Interviewer: The target is a carrier domain-containing protein from Oxalobacteraceae, or possibly one domain of it. Its sequence is: MSDFNNRAALEQKIADILRKLLMIEDDIVLDVKADLVGQIGLDSIEAFDAVATLHEILGESIPTTFNPKASNSIDLLSTYIFQQFGDTGVGKILAVDIDELNMADADDSL

The starting design, an 84-residue minibinder, is: PDERDEYREALRELLELIREIRRALRRGGLDQARPLMDRAWDLYWEIRRRFDADDEFVDEAIRLMRVLRKAWRRFRKRIRRRRR

The predicted pose of the binder on its target:
Amino acid sequence: MSDFNNRAALEQKIADILRKLLMIEDDIVLDVKADLVGQIGLDSIEAFDAVATLHEILGESIPTTFNPKASNSIDLLSTYIFQQFGDTGVGKILAVDIDELNMADADDSL
Amino acid sequence: PDERDEYREALRELLELIREIRRALRRGGLDQARPLMDRAWDLYWEIRRRFDADDEFVDEAIRLMRVLRKAWRRFRKRIRRRRR
């Protein structure tokens, strides 16, 4: 077993999740190391959407120690997942079915 | 001032900001909404970073951000934007 294969697979899976959430066209290449703001114009609520979705897949709350800079790139998100949740969390992300991602109709009462 | 009062005031500020963003999005005003969304993001993480975790306040901040997230997703679906 090679952790390099899991890291690359995780990076690709996070890219696929972002494509689904943000409706990114299939012909746009996402550079895993490049800043997402510069690359695709990621705004702050889109960053929160991605972070929240990843934690929903993991079945975990966003930790109070979460550093928002971890959402600056796919590479940083991948590092965060490995560091915070280990191989178990990586496995949960890798197992997700992109077509079943929750596009949430949750109650929005204030 | 009481630490809990500071938490409540910060949450009140976030709620009001989310209401303002929802109004802007209903008007189709993405340009008006975008700087407000940036402020909501910064305020949310400032709340999470600066205050000791009290599950009640953390849960409410998360709930408010989920309300904003839903409003944003509805807006995006309504105008059908593809990222280039």

What does the site look like?

Designer: The target offers a helical surface where hydrophobic I45, F48 and A52 lie among acidic E46, D49 and E56. Nearby are loops carrying D43 and T64, and an acidic tail ending in L110. The binder faces this mainly with its second and third helices. All the structures and binding effects here are computed estimates, untested by experiment.

Interviewer: Take the starting design as the current lead. Is it true that Y44F leaves binding unaffected?

Designer: Yes, predicted binding is essentially unaffected. Tyrosine and phenylalanine at this second-helix position both rest against the target's F48, so the hydroxyl appears dispensable. The lead keeps Y44.

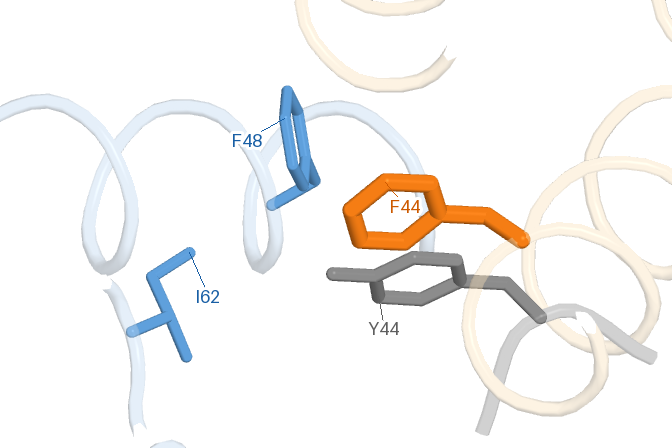
Y44F beside target F48 and I62, with the old side chain gray, the new one orange and target residues blue. Only one of the repeated predictions is pictured each time, with dashes for its possible hydrogen bonds; the description keeps to bonds found in a majority of the models.

Interviewer: What is the impact of R83N?

Designer: Predicted binding weakens. R83, in the binder's terminal loop, touches the target's I24 and I40, hydrogen-bonds to the I40 backbone and forms a salt bridge with E46. Short, neutral asparagine probably cannot replace that, though this candidate's placement is too uncertain to read its contacts.

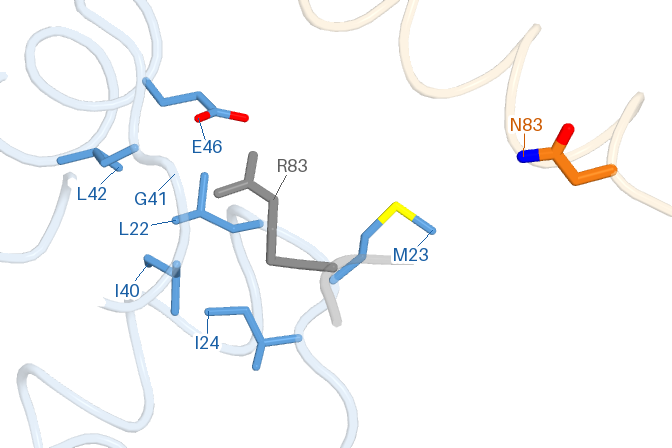
R83N laid onto the earlier design's pose, near target I24, I40 and E46.

Interviewer: Is R84G bad news for binding?

Designer: Yes, the prediction is worse. The binder's last residue only grazes the target, at I28 as arginine and E25 as glycine. Such faint contacts explain little, though losing positive charge near an acidic target could matter.

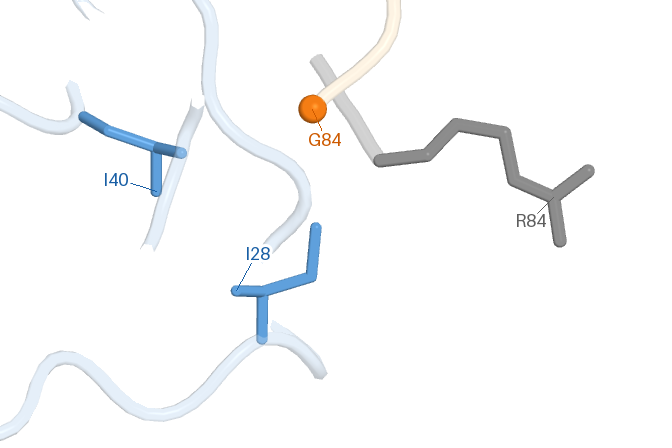
R84G with target I28 and I40.

Interviewer: Is binding better after R48H, or not?

Designer: Not better; it is predicted to be unchanged. R48, on the second helix, touches the target's T64 and hydrogen-bonds to its I62 backbone. Histidine lies along I62, P63 and T64 and bonds to the P63 backbone instead. That looks like an even trade, and R48 stays.

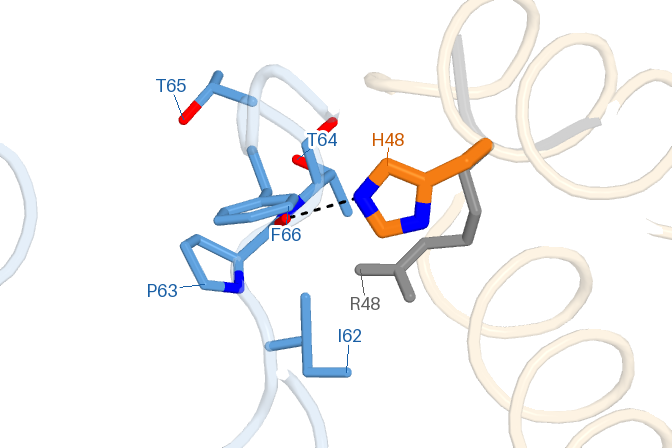
R48H beside the target loop from I62 to F66.

Interviewer: Does R80L leave binding as it is?

Designer: No, it is expected to drop. R80, late in the third helix, merely brushes the target's M23, and the leucine candidate has no reliable docked arrangement. Lost charge may contribute, but the contacts don't settle it.

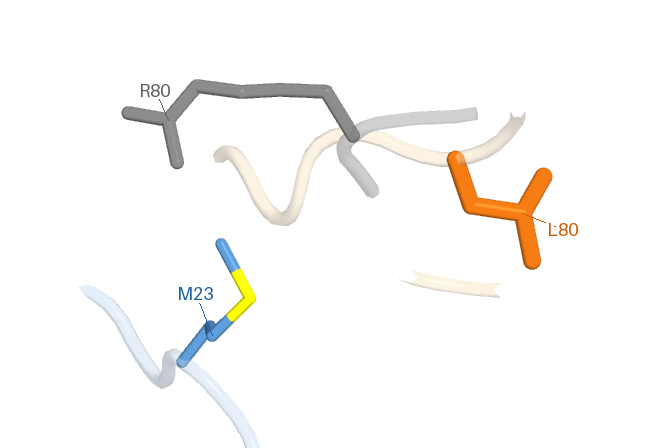
R80L laid onto the earlier design's pose, near target M23.

Interviewer: What does R69A do to binding strength?

Designer: Predicted strength rises sharply. R69, in the middle of the third helix, forms salt bridges with the target's D49 and E56, hydrogen-bonds to T53 and touches A52. Alanine keeps only a contact with D49. However, the binder's R66 now settles against the target's F48 and A52, while a few second-helix contacts disappear. My inference is that the long arginine crowds this spot, outweighing its salt bridges. This candidate becomes the current lead.

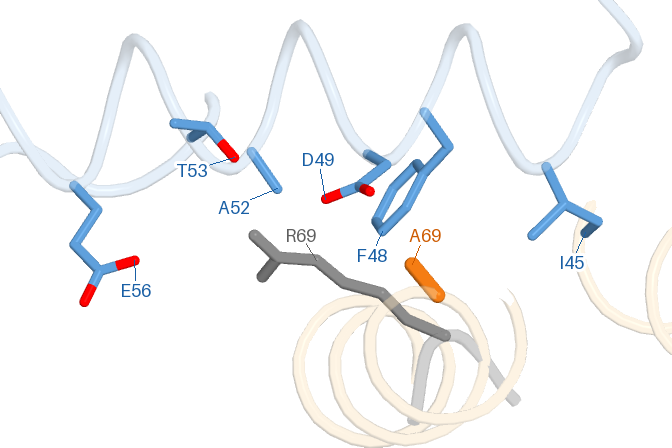
R69A with target F48, D49, A52, T53 and E56.

Interviewer: Is its neighbor's mutation, L68A, bad news?

Designer: Yes, modeled binding is far worse. Both leucine and alanine touch the target's I45, but a methyl group presumably covers much less of that hydrophobic side chain. The binder's R66 also loses its contact with target F48. L68 stays.

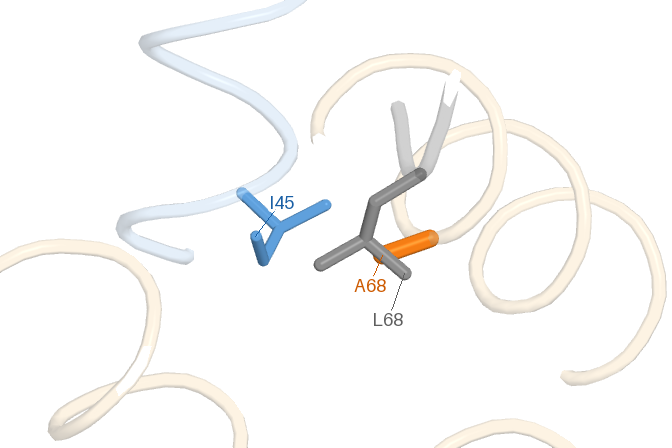
L68A against target I45.

Interviewer: Is binding better after R66I?

Designer: Better, yes, as predicted. Arginine at this third-helix position lies on the target's F48 and A52 and pairs with E56. Isoleucine gives up the salt bridge and keeps both nonpolar contacts, which probably suit a compact hydrophobic side chain. Although some contacts with the target's tail go too, the current lead now carries R69A+R66I.

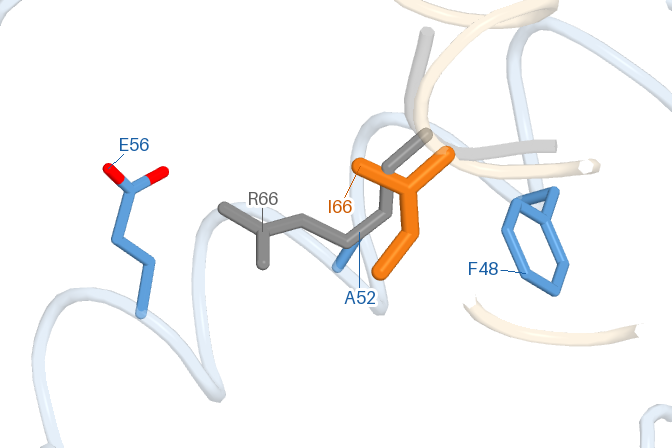
R66I with target F48, A52 and E56.

Interviewer: Is it true that W72Y makes no difference?

Designer: No, predicted binding rises. Tryptophan, farther along the third helix, hydrogen-bonds to the target's D43 and covers I45. Tyrosine does both and also contacts E46, so the slimmer ring seems to fit this partly polar edge better. The binder's R34 gains a salt bridge to target D43, and its V67 meets target L110. W72Y joins the current lead.

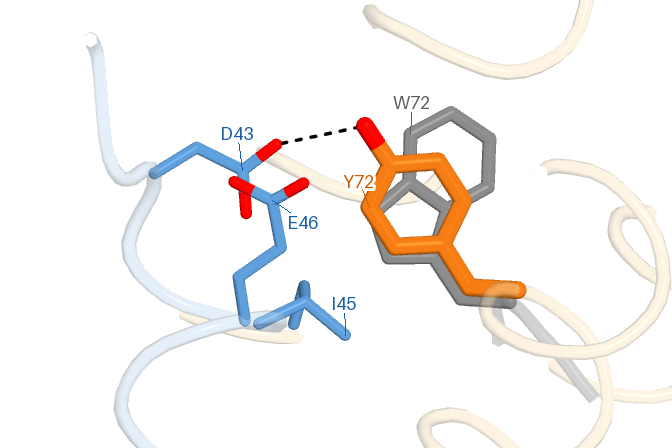
W72Y with target D43, I45 and E46.

Interviewer: What effect does K70H have?

Designer: Computed binding holds level. In the current lead, this third-helix lysine only skims the target's E56, and histidine is similarly marginal near D49, A104 and D107. Neither seems to contribute much, so K70 remains.

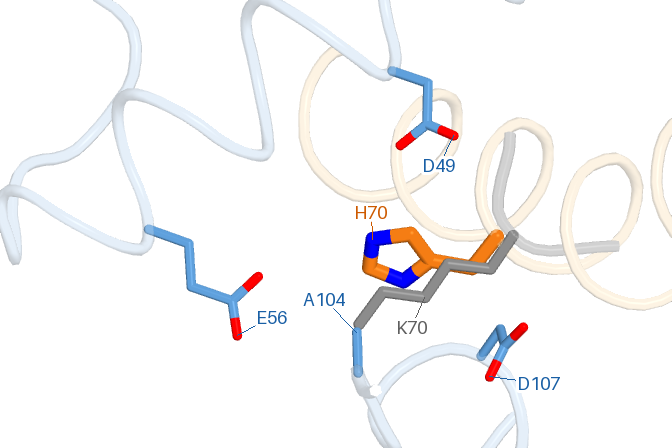
K70H with target D49, E56, A104 and D107.

Interviewer: Is A24S bad news?

Designer: Neither good nor bad, by prediction. Neither alanine nor serine at this first-helix position makes a lasting contact with the target. The binder's R74 and K77 pick up contacts with target D107 and N102, to no evident benefit, and the mutation is not kept.

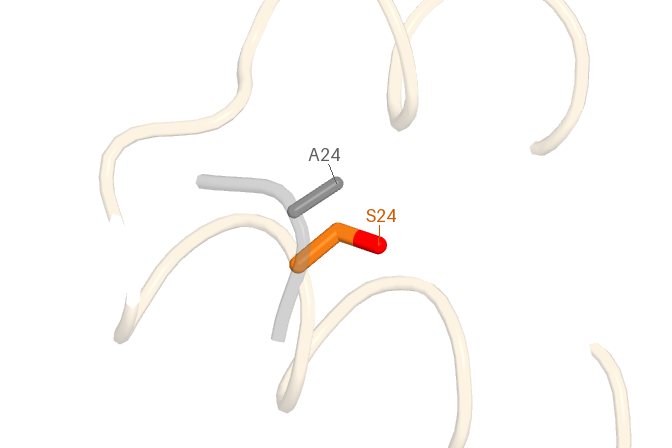
A24S, with no target residue close enough to be drawn.

Interviewer: Does Y44A improve binding, or not?

Designer: It doesn't; the prediction is far worse. Alanine cannot reach the target's F48 as tyrosine does. The binder's L68 also loses target I45, and its L15 loses target L110. Since phenylalanine is tolerated here, the ring is probably what counts, perhaps also bracing the surrounding interface.

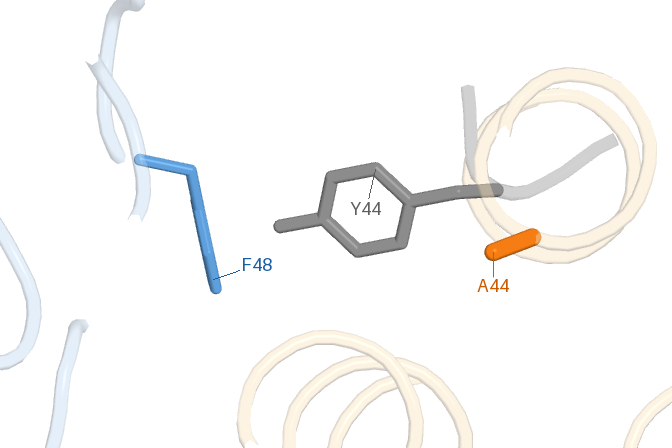
Y44A with target F48.

Interviewer: Would R73A leave binding unaffected?

Designer: Yes, essentially, in the model. R73, on the third helix, touches the target's L21 and forms a salt bridge with D49, which alanine scarcely reaches. But the binder's K70 takes over the D49 bridge and its R74 pairs with target D108, which may compensate. The lead retains R73.

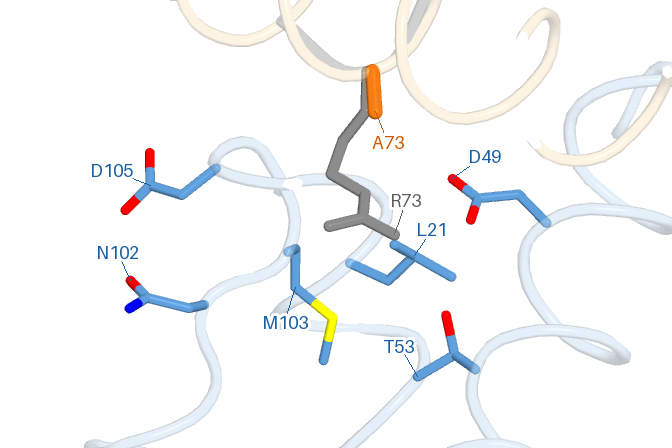
R73A with target L21, D49 and T53 among the surrounding residues.

Interviewer: And the impact of I66V?

Designer: Predicted strength is about the same. In the current lead, isoleucine rests on the target's F48, and valine does likewise. Either branched hydrophobic side chain appears sufficient, and I66 stays.

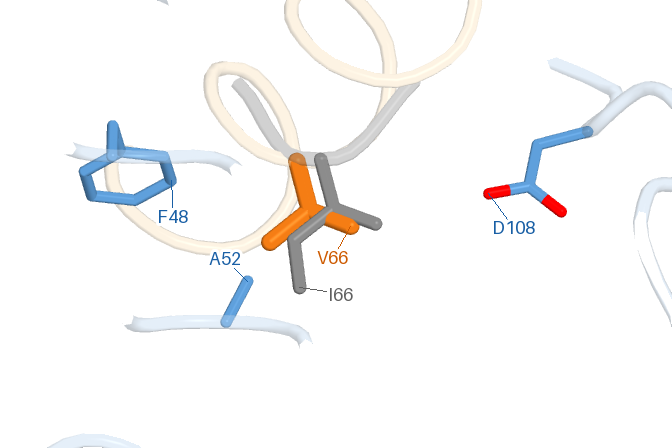
I66V with target F48, A52 and D108.

Interviewer: Does Y72K spell trouble?

Designer: Yes, binding is expected to fall. Lysine keeps tyrosine's contacts with the target's I45 and E46, and replaces the D43 hydrogen bond with salt bridges to D43 and E46. The binder's R34, though, loses its own bridge to D43. Both tryptophan and tyrosine offer I45 a broad ring, which a flexible chain probably cannot match, even with a complementary charge. Y72 stays.

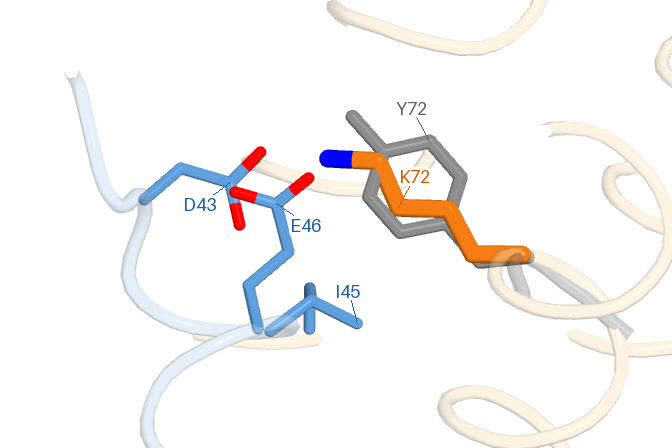
Y72K with target D43, I45 and E46.

Interviewer: Is binding any better with R73L?

Designer: No, it is predicted to be much worse. Arginine's contact with the target's L21 and its bridge to D49 give way to leucine pressing on E46 and D49. Losing arginine cannot be the whole explanation, because alanine is tolerated. More likely, leucine shields those acids from water without offering them a polar partner.

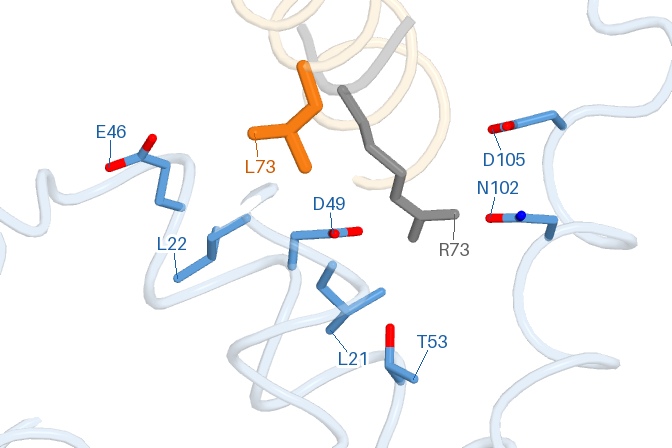
R73L with target L21, E46 and D49 among the surrounding residues.

Interviewer: Is it true that I18Q has no effect?

Designer: No, modeled binding drops. I18, on the first helix, just grazes the target's L110, and glutamine has no stable contact. The binder's L15 and V67 both lose L110 as well, suggesting that a polar residue disturbs the hydrophobic patch holding the target's tail. I18 stays.

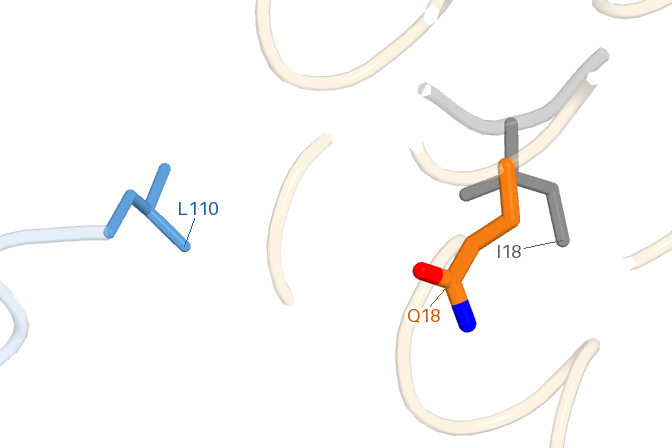
I18Q near target L110.

Interviewer: How does L11A affect binding strength?

Designer: Predicted strength falls steeply, although neither residue at this first-helix position has a persistent target contact. The binder shifts on the target and makes some new contacts, but its Y44 leaves target F48, and its L15 and V67 leave target L110. L11 may support the packing of the binder's own helices, and so position the residues that do touch.

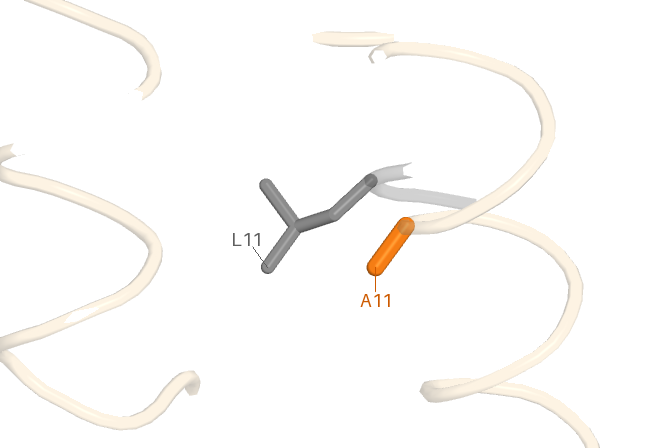
L11A with the old binder laid onto the new pose and no target residue close enough to be drawn.

Interviewer: Which design comes out best overall?

Designer: The one carrying R69A+R66I+W72Y, which has a confidently modeled interface and is predicted to bind far better than the start. Its sequence is: PDERDEYREALRELLELIREIRRALRRGGLDQARPLMDRAWDLYWEIRRRFDADDEFVDEAIRLMIVLAKAYRRFRKRIRRRRR

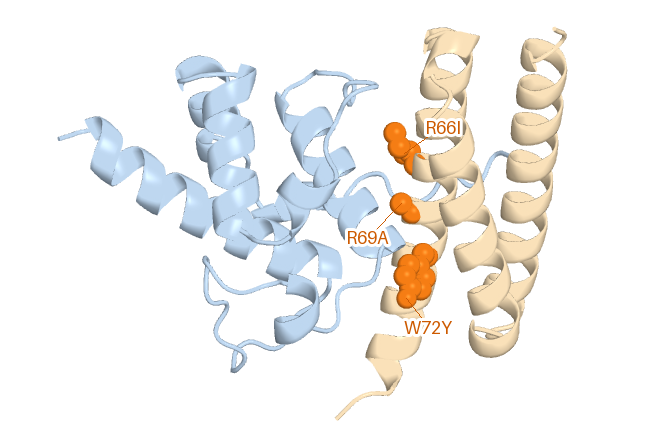
The whole final complex, with the target pale blue, the binder pale orange and side chains that differ from the start as orange spheres.

Interviewer: So what does this target want from a binder?

Designer: The predictions favor hydrophobic cover for the target's I45 and F48. On the binder, that means an aromatic ring at 44, leucine at 68 and isoleucine or valine at 66, alongside W41 and M65, which touch this patch but have no mutations to test them. They favor a small residue at 69, and tyrosine at 72, where it can both cover the target's I45 and hydrogen-bond to D43. Binder L15 and V67 hold the target's L110, apparently supported by I18 and L11.

Around the edge, the predictions favor keeping binder arginines 80, 83 and 84, while 24, 48 and 70 tolerate the substitutions tried. They argue against trimming binder positions 11, 44 or 68 to alanine, making 18 polar, or putting leucine at 73 against the target's acids. They also argue against choosing residues for salt bridges alone: at binder positions 66, 69 and 72, a well-fitting neutral side chain is predicted to bind better than a positive one.